# Side-chain swaps in an antibody Fv against a bacteriocin

The target is a bacteriocin from Alphaproteobacteria.

Target sequence: MDHTDLPEDLAQALEETGAQAGWDGYSDELRADALAWIDAARTTTARSKRVDDVARFAGKGLPPTPFQ

Starting Fv, with each chain numbered sequentially: VH: QVQLVQSGAEVKKPGSSVKVSCKASGGTFEDYTISWVRQAPGQGLEYLGWILQAAGITKYNEKFKGRVTITADKSTSTAYMELSSLRSEDTAVYYCARLDYDYDTERYKEYWGQGTMVTVSS VL: DVVMTQSPLSLPVTLGQPASISCRSSQSLLLSDGVNFLYWFQQRPGQSPRRLIYKASNRDSGVPDRFSGSGSGTDFTLKISRVEAEDVGVYYCMQKIQLPYTFGQGTKLEIK

All structures and binding outcomes here are computed predictions, and none comes from an assay.

## 1. Light S to G at position 32

The candidate with S to G at position 32, in light CDR1, is predicted to bind the target better than the starting design. The serine has no stable contact with the target, whereas the glycine makes a backbone-to-backbone hydrogen bond with target G61. Its neighbours engage too: light D33 meets target K60 and bonds to it through their backbones, and light L31 settles against target L62.

Heavy T33 gives up a hydrogen bond to the backbone of target P66, and heavy L99 leaves target Q68. Glycine probably lets the two loops lie close enough to make that trade worthwhile. This candidate becomes the current lead.

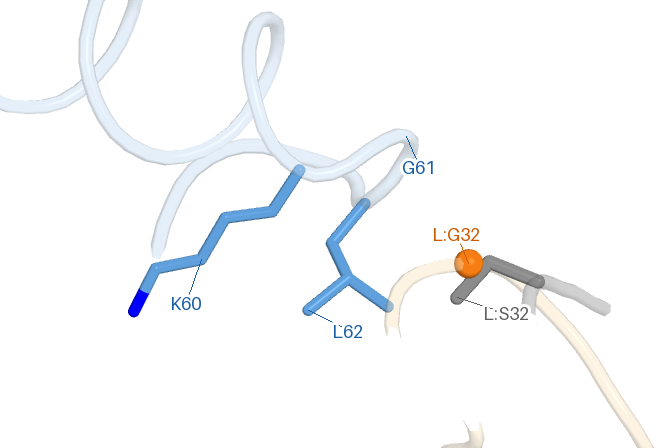
Light S to G at position 32 near target K60, G61 and L62, with the old binder overlaid on the new pose, the old side chain gray, the new residue orange and the target blue. In every panel, a dashed line is a polar contact in that particular model; a bond that most other predictions lack is treated as absent in the text.

## 2. Light G to E at position 32

What G to E at light position 32 produces is much weaker predicted binding than the current lead's. The glutamate finds no lasting partner, the backbone bonds to target G61 and K60 disappear, and light L31 comes off target L62. Heavy T33 regains its bond to target P66, but that apparently cannot make up for separating the loops. Glycine stays.

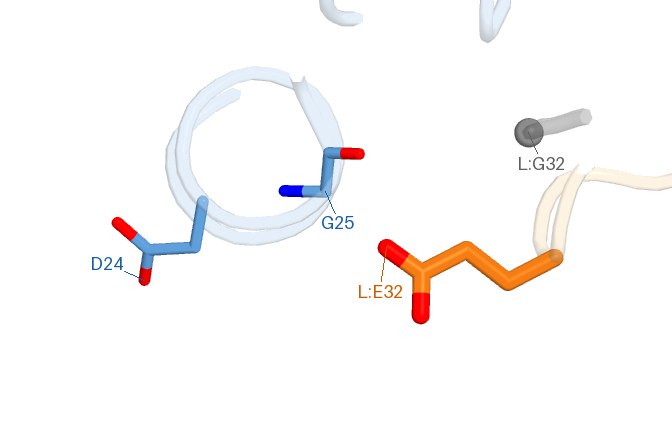
Light G to E at position 32 near target D24 and G25, with the old binder overlaid on the new pose.

## 3. Light L to R at position 31

In this binder, swapping L to R at light position 31 reduces predicted binding. The leucine rests against target L62, while the arginine only grazes target L30, L62 and P63. Other contacts hold, so the likely cost is local: a flexible, charged side chain is a poor substitute in a leucine-to-leucine contact. The lead keeps light L31.

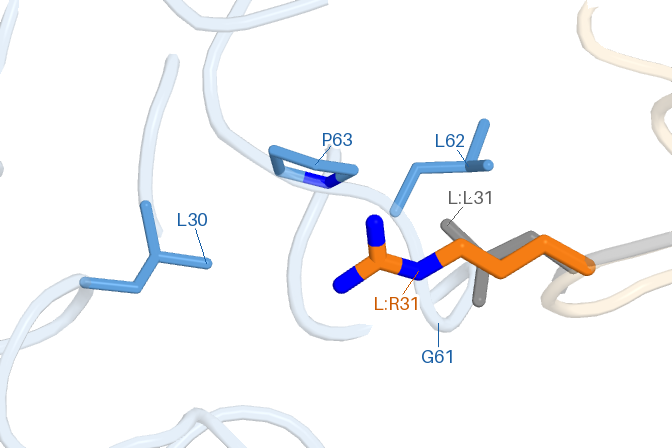
Light L to R at position 31, with target L30, G61, L62 and P63.

## 4. Heavy I to Y at position 57

If we swap I to Y at position 57, in heavy CDR2, binding is expected to be far poorer. The isoleucine lies against target D33 and F67. Tyrosine stays on target D33 and adds a hydrogen bond to it, but both this position and heavy L52 lose touch with target F67. The ring may be too bulky to fit without disturbing its neighbours, and the swap is dropped.

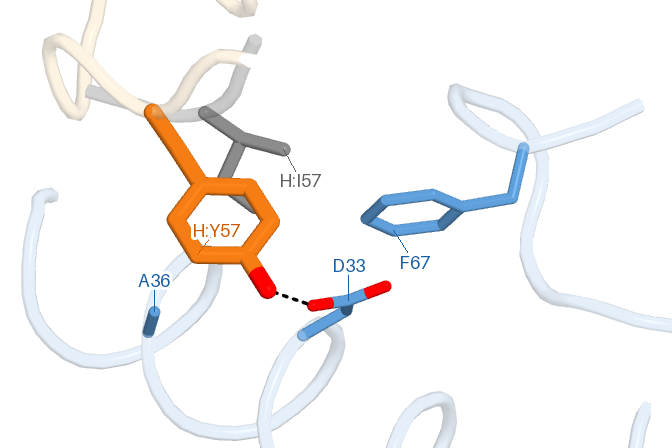
Heavy I to Y at position 57, with target D33, A36 and F67.

## 5. Light G to M at position 32

The candidate with G to M at light position 32 is modelled as a worse binder than the current lead. Methionine reaches target G25, but the backbone bonds to target G61 and K60 go, as does the contact between light L31 and target L62. An uncharged side chain thus repeats glutamate's losses, suggesting that charge alone is not the problem. The lead is unchanged.

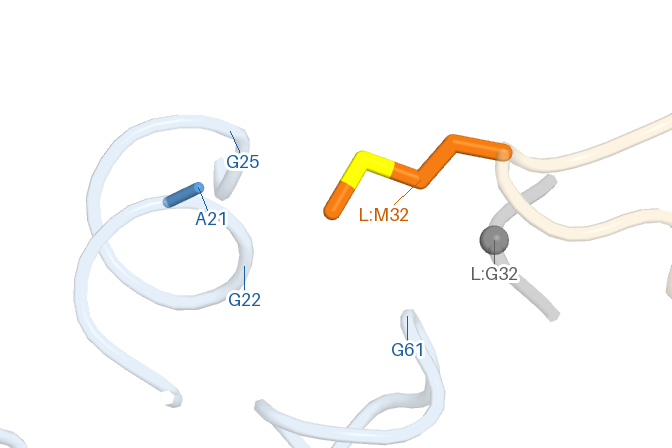
Light G to M at position 32 near target A21, G22, G25 and G61, with the old binder overlaid on the new pose.

## 6. Heavy Y to V at position 108

What Y to V at position 108, in heavy CDR3, gives is essentially unaltered predicted binding. The tyrosine leans on target Q68 and hydrogen-bonds to it. The shorter valine makes no persistent contact, and heavy Y103 also loses its hydrogen bond to target D53. These polar bonds seem to add little, perhaps because water can replace them. With nothing gained, the lead retains tyrosine.

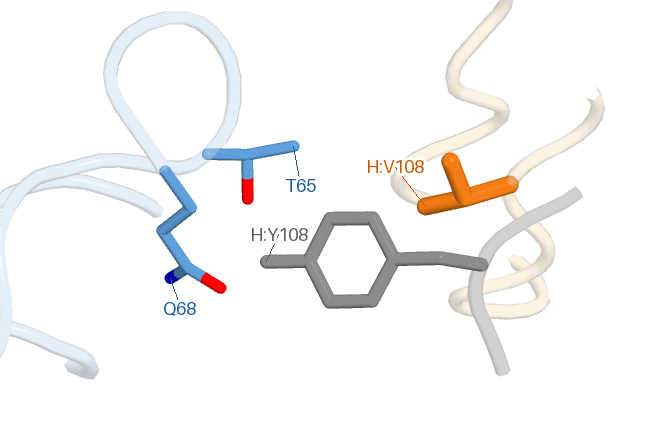
Heavy Y to V at position 108, with target T65 and Q68.

## 7. Heavy L to M at position 52

In this Fv, L to M at position 52, in heavy CDR2, does not appreciably alter computed binding. Methionine covers the same hydrophobic patch as leucine, formed by target W37, P66 and F67, as one might expect of a pliable nonpolar chain of similar size. Elsewhere, light K55 reaches target Q68, heavy Y103 leaves target D53, and heavy E106 loses its salt bridge to target R56. Leucine stays in the lead.

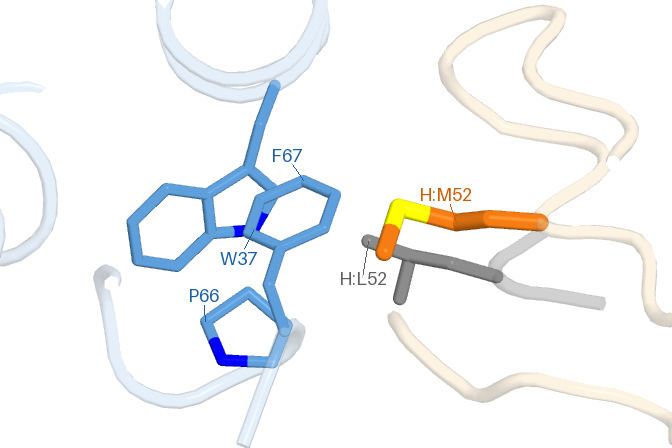
Heavy L to M at position 52, with target W37, P66 and F67.

## 8. Light K to S at position 96

If K to S is made at position 96, in light CDR3, binding is predicted to be much poorer. The lysine donates a hydrogen bond to the backbone of target Q68, while serine merely brushes target F67. The Fv also shifts on the target, breaking contacts in both chains: heavy I57 with target F67, heavy E106 with target R56, and the backbone bond from light D33 to target K60. The long lysine appears to anchor the whole pose, and it is kept.

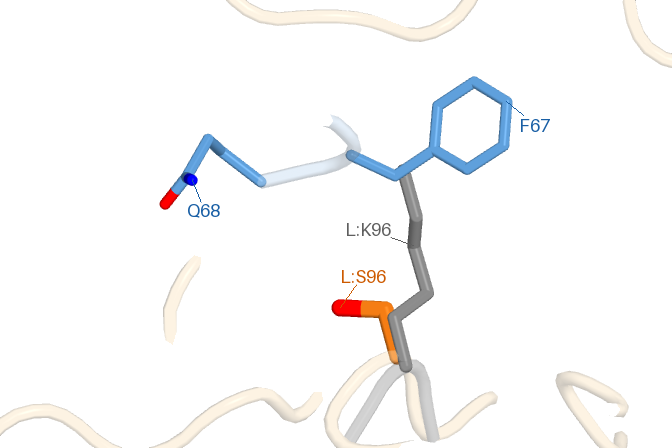
Light K to S at position 96 near target F67 and Q68, with the old binder overlaid on the new pose.

## 9. Light G to R at position 32

Against this target, the candidate with G to R at light position 32 is a worse predicted binder than the current lead. Arginine skims target A21, G22, G25, K60 and G61 without settling on any, and the backbone bonds to target G61 and K60 are again lost. Glancing contacts seem a poor exchange for paired backbones, so glycine remains.

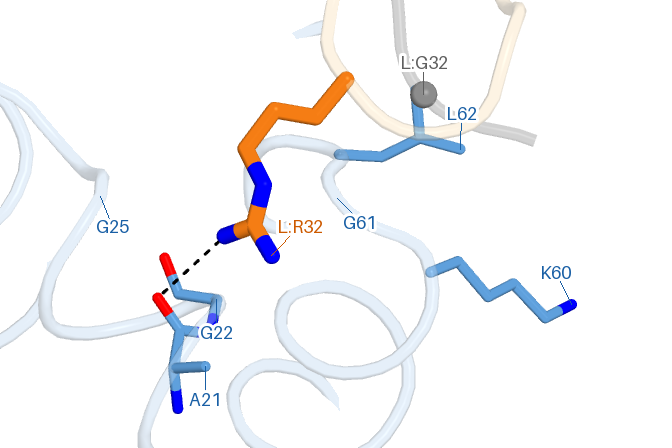
Light G to R at position 32, with target A21, G22, G25, K60, G61 and L62.

## 10. Heavy I to H at position 57

What I to H at heavy position 57 produces is far weaker modelled binding. Histidine leaves the isoleucine's partners, target D33 and F67, and sits against target A36 instead. Contacts appear elsewhere, including a salt bridge from light D33 to target K60, yet they do not rescue it. As with tyrosine, a flat ring may be the wrong shape for this spot. The lead keeps isoleucine.

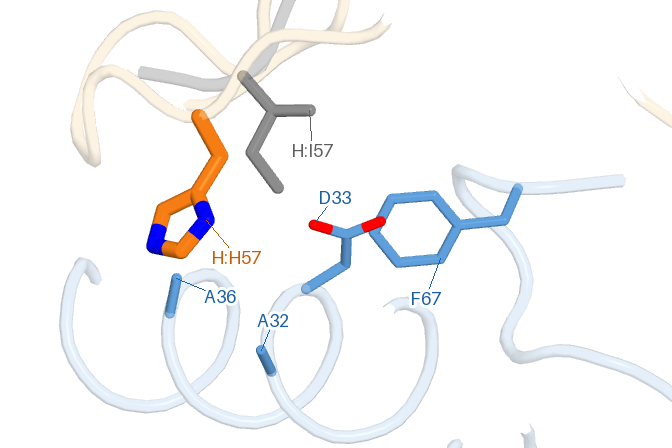
Heavy I to H at position 57, with target A32, D33, A36 and F67.

## 11. Light G to L at position 32

In the current lead, G to L at light position 32 lowers predicted binding. Leucine lies against target G25 and G61 but lacks glycine's backbone bond, while light D33 leaves target K60 and light L31 leaves target L62. Small polar, charged and hydrophobic replacements all lack the backbone pairing, which suggests that it needs glycine's small size or conformational freedom. The swap is not kept.

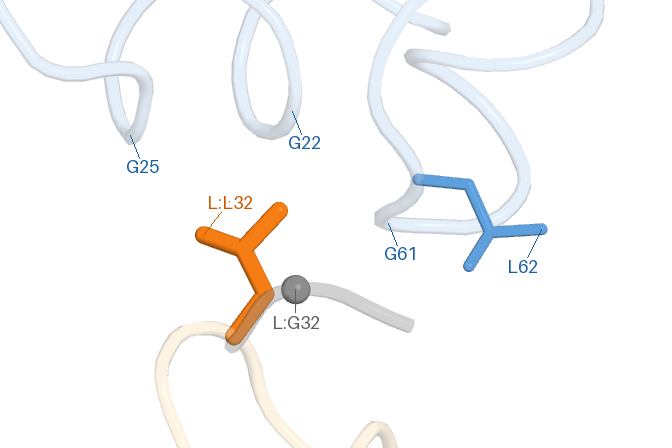
Light G to L at position 32 near target G22, G25, G61 and L62, with the old binder overlaid on the new pose.

## 12. Heavy I to N at position 57

If heavy position 57 goes from I to N, binding is expected to be poorer. Asparagine trades the isoleucine's close fit against target D33 and F67 for a hydrogen bond to that aspartate. An amide must shed water to make such a bond, so the net return is probably small. The penalty is milder than with either ring, but isoleucine stays.

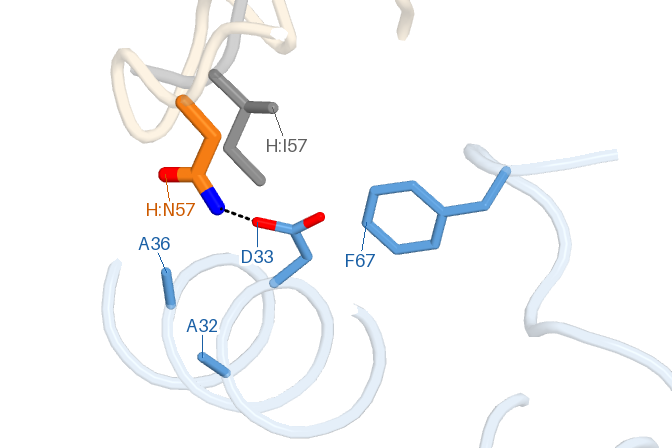
Heavy I to N at position 57, with target A32, D33, A36 and F67.

## 13. Heavy A to F at position 55

The candidate with A to F at position 55, in heavy CDR2, is predicted to be a far worse binder than the current lead. Alanine touches target W37, and phenylalanine spreads along the helix over target A36, W37 and A40. No contact is lost, so the contacts do not explain the result. Strain from fitting a large ring so near the helix is one possibility. Alanine is retained.

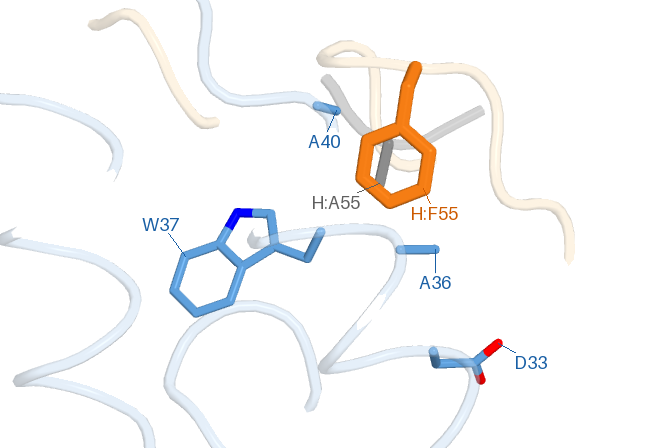
Heavy A to F at position 55, with target D33, A36, W37 and A40.

## 14. Heavy I to R at position 57

What I to R at heavy position 57 yields is weaker computed binding. Arginine runs along target A32, D33 and A36 and forms a salt bridge with the aspartate. It leaves target F67, however, and heavy Y103 comes off target D53. Heavy K59 already pairs with target D33, so a second positive charge may add little for the cost of accommodating it. The lead stands.

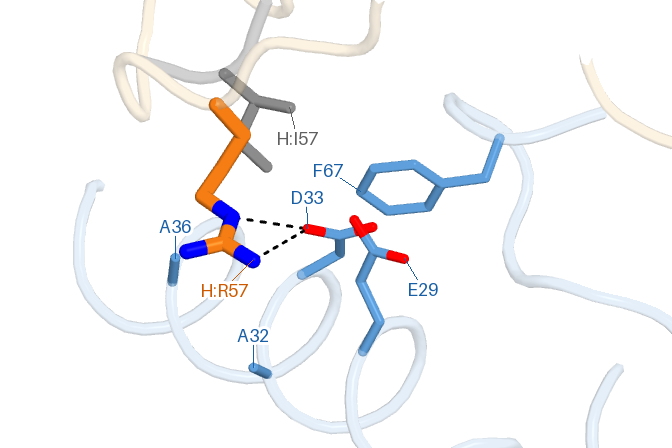
Heavy I to R at position 57, with target E29, A32, D33, A36 and F67.

## 15. Heavy I to V at position 57

In this binder, I to V at heavy position 57 leaves predicted binding about the same. Valine holds the contact with target D33 but no longer reaches target F67. Losing that phenylalanine contact therefore cannot by itself explain the other swaps here. The position more likely favors a compact, beta-branched, nonpolar side chain. The lead continues with isoleucine.

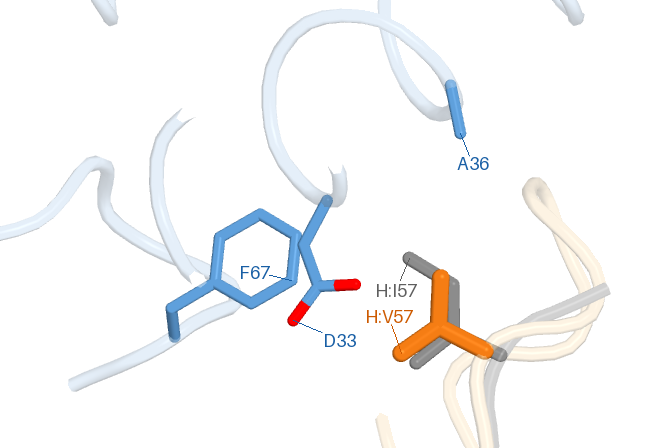
Heavy I to V at position 57, with target D33, A36 and F67.

## 16. Heavy Q to P at position 53

If we swap Q to P at position 53, in heavy CDR2, binding is expected to be better. Neither residue keeps up a contact with the target, and the only gain is on the other chain, where light L31 meets target P63. The contacts offer no direct explanation, though proline may stiffen the loop that presents heavy L52. This candidate becomes the current lead, carrying heavy P53 along with light G32.

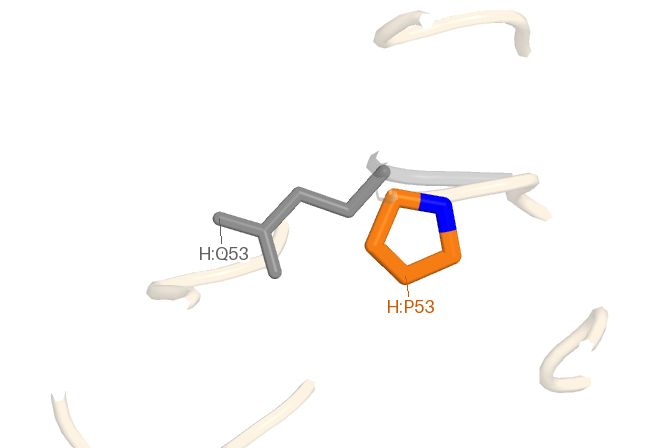
Heavy Q to P at position 53, with no target residue near enough to be drawn.

## 17. Heavy L to Y at position 52

The candidate with L to Y at heavy position 52 is modelled as a much worse binder than the current lead. Tyrosine stays against target W37 and hydrogen-bonds to it, but gives up target P66 and F67. Heavy Y103 also leaves target D53, and light L31 leaves target P63. Since methionine is tolerated, the patch seems to need an aliphatic chain that can fit against all of it, which a rigid ring may not manage. Leucine stays.

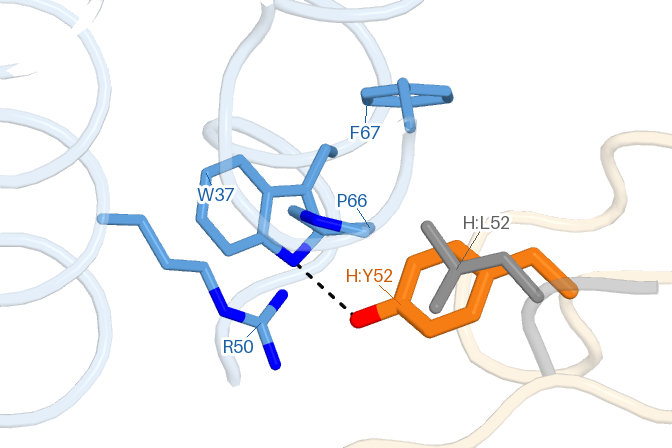
Heavy L to Y at position 52, with target W37, R50, P66 and F67.

## 18. Heavy Y to W at position 108

What Y to W at heavy position 108 produces is tighter predicted binding. In the current lead the tyrosine offers a hydrogen bond to target Q68, whereas tryptophan lies across both target T65 and Q68. Valine has already suggested that the bond is dispensable, and the broad indole probably gains by covering more of this loop than either smaller residue can. The swap is kept.

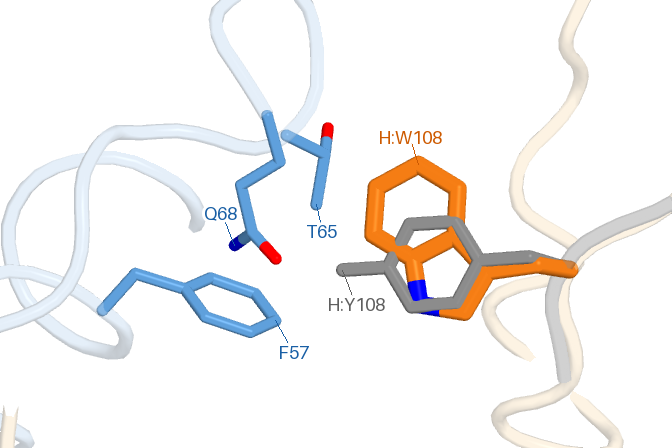
Heavy Y to W at position 108, with target F57, T65 and Q68.

## What this target wants from a binder

The best design overall combines light S to G at position 32, heavy Q to P at position 53 and heavy Y to W at position 108. It is predicted to bind far better than the start, and its interface is modelled with confidence.

Final sequence: VH: QVQLVQSGAEVKKPGSSVKVSCKASGGTFEDYTISWVRQAPGQGLEYLGWILPAAGITKYNEKFKGRVTITADKSTSTAYMELSSLRSEDTAVYYCARLDYDYDTERWKEYWGQGTMVTVSS VL: DVVMTQSPLSLPVTLGQPASISCRSSQSLLLGDGVNFLYWFQQRPGQSPRRLIYKASNRDSGVPDRFSGSGSGTDFTLKISRVEAEDVGVYYCMQKIQLPYTFGQGTKLEIK

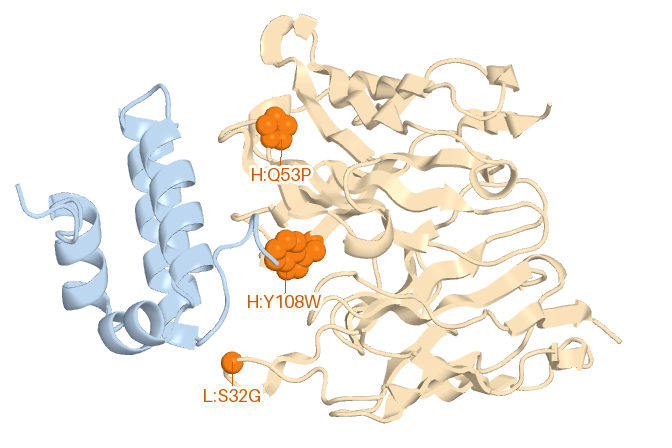
The whole final complex, with the target pale blue, the binder pale orange and the side chains that differ from the start as orange spheres.

The predictions favor a binder that closely follows the target's backbone from K60 to Q68. That calls for glycine at light 32, so that it and light D33 can pair with target G61 and K60. It also calls for leucine at light 31 against target L62, and lysine at light 96 to reach the backbone of target Q68. At heavy 108, a broad tryptophan over target T65 and Q68 does best.

In heavy CDR2, which faces the target's D33 to W37 helix segment and its P66 and F67, the predictions favor modest nonpolar side chains: leucine or methionine at 52, alanine at 55, and isoleucine or valine at 57. Proline at heavy 53 helps, apparently indirectly. The final model also has salt bridges from heavy E30, D31 and E106 to target R42, R50 and R56 respectively, and from heavy K59 to target E29 and D33, though no swap tests them directly.

The predictions argue against a side chain at light 32, arginine at light 31, shortening light K96 to serine, aromatic rings at heavy 52, 55 or 57, and polar or charged residues at heavy 57. In these models, an added side-chain hydrogen bond or salt bridge does not make up for a poorer fit.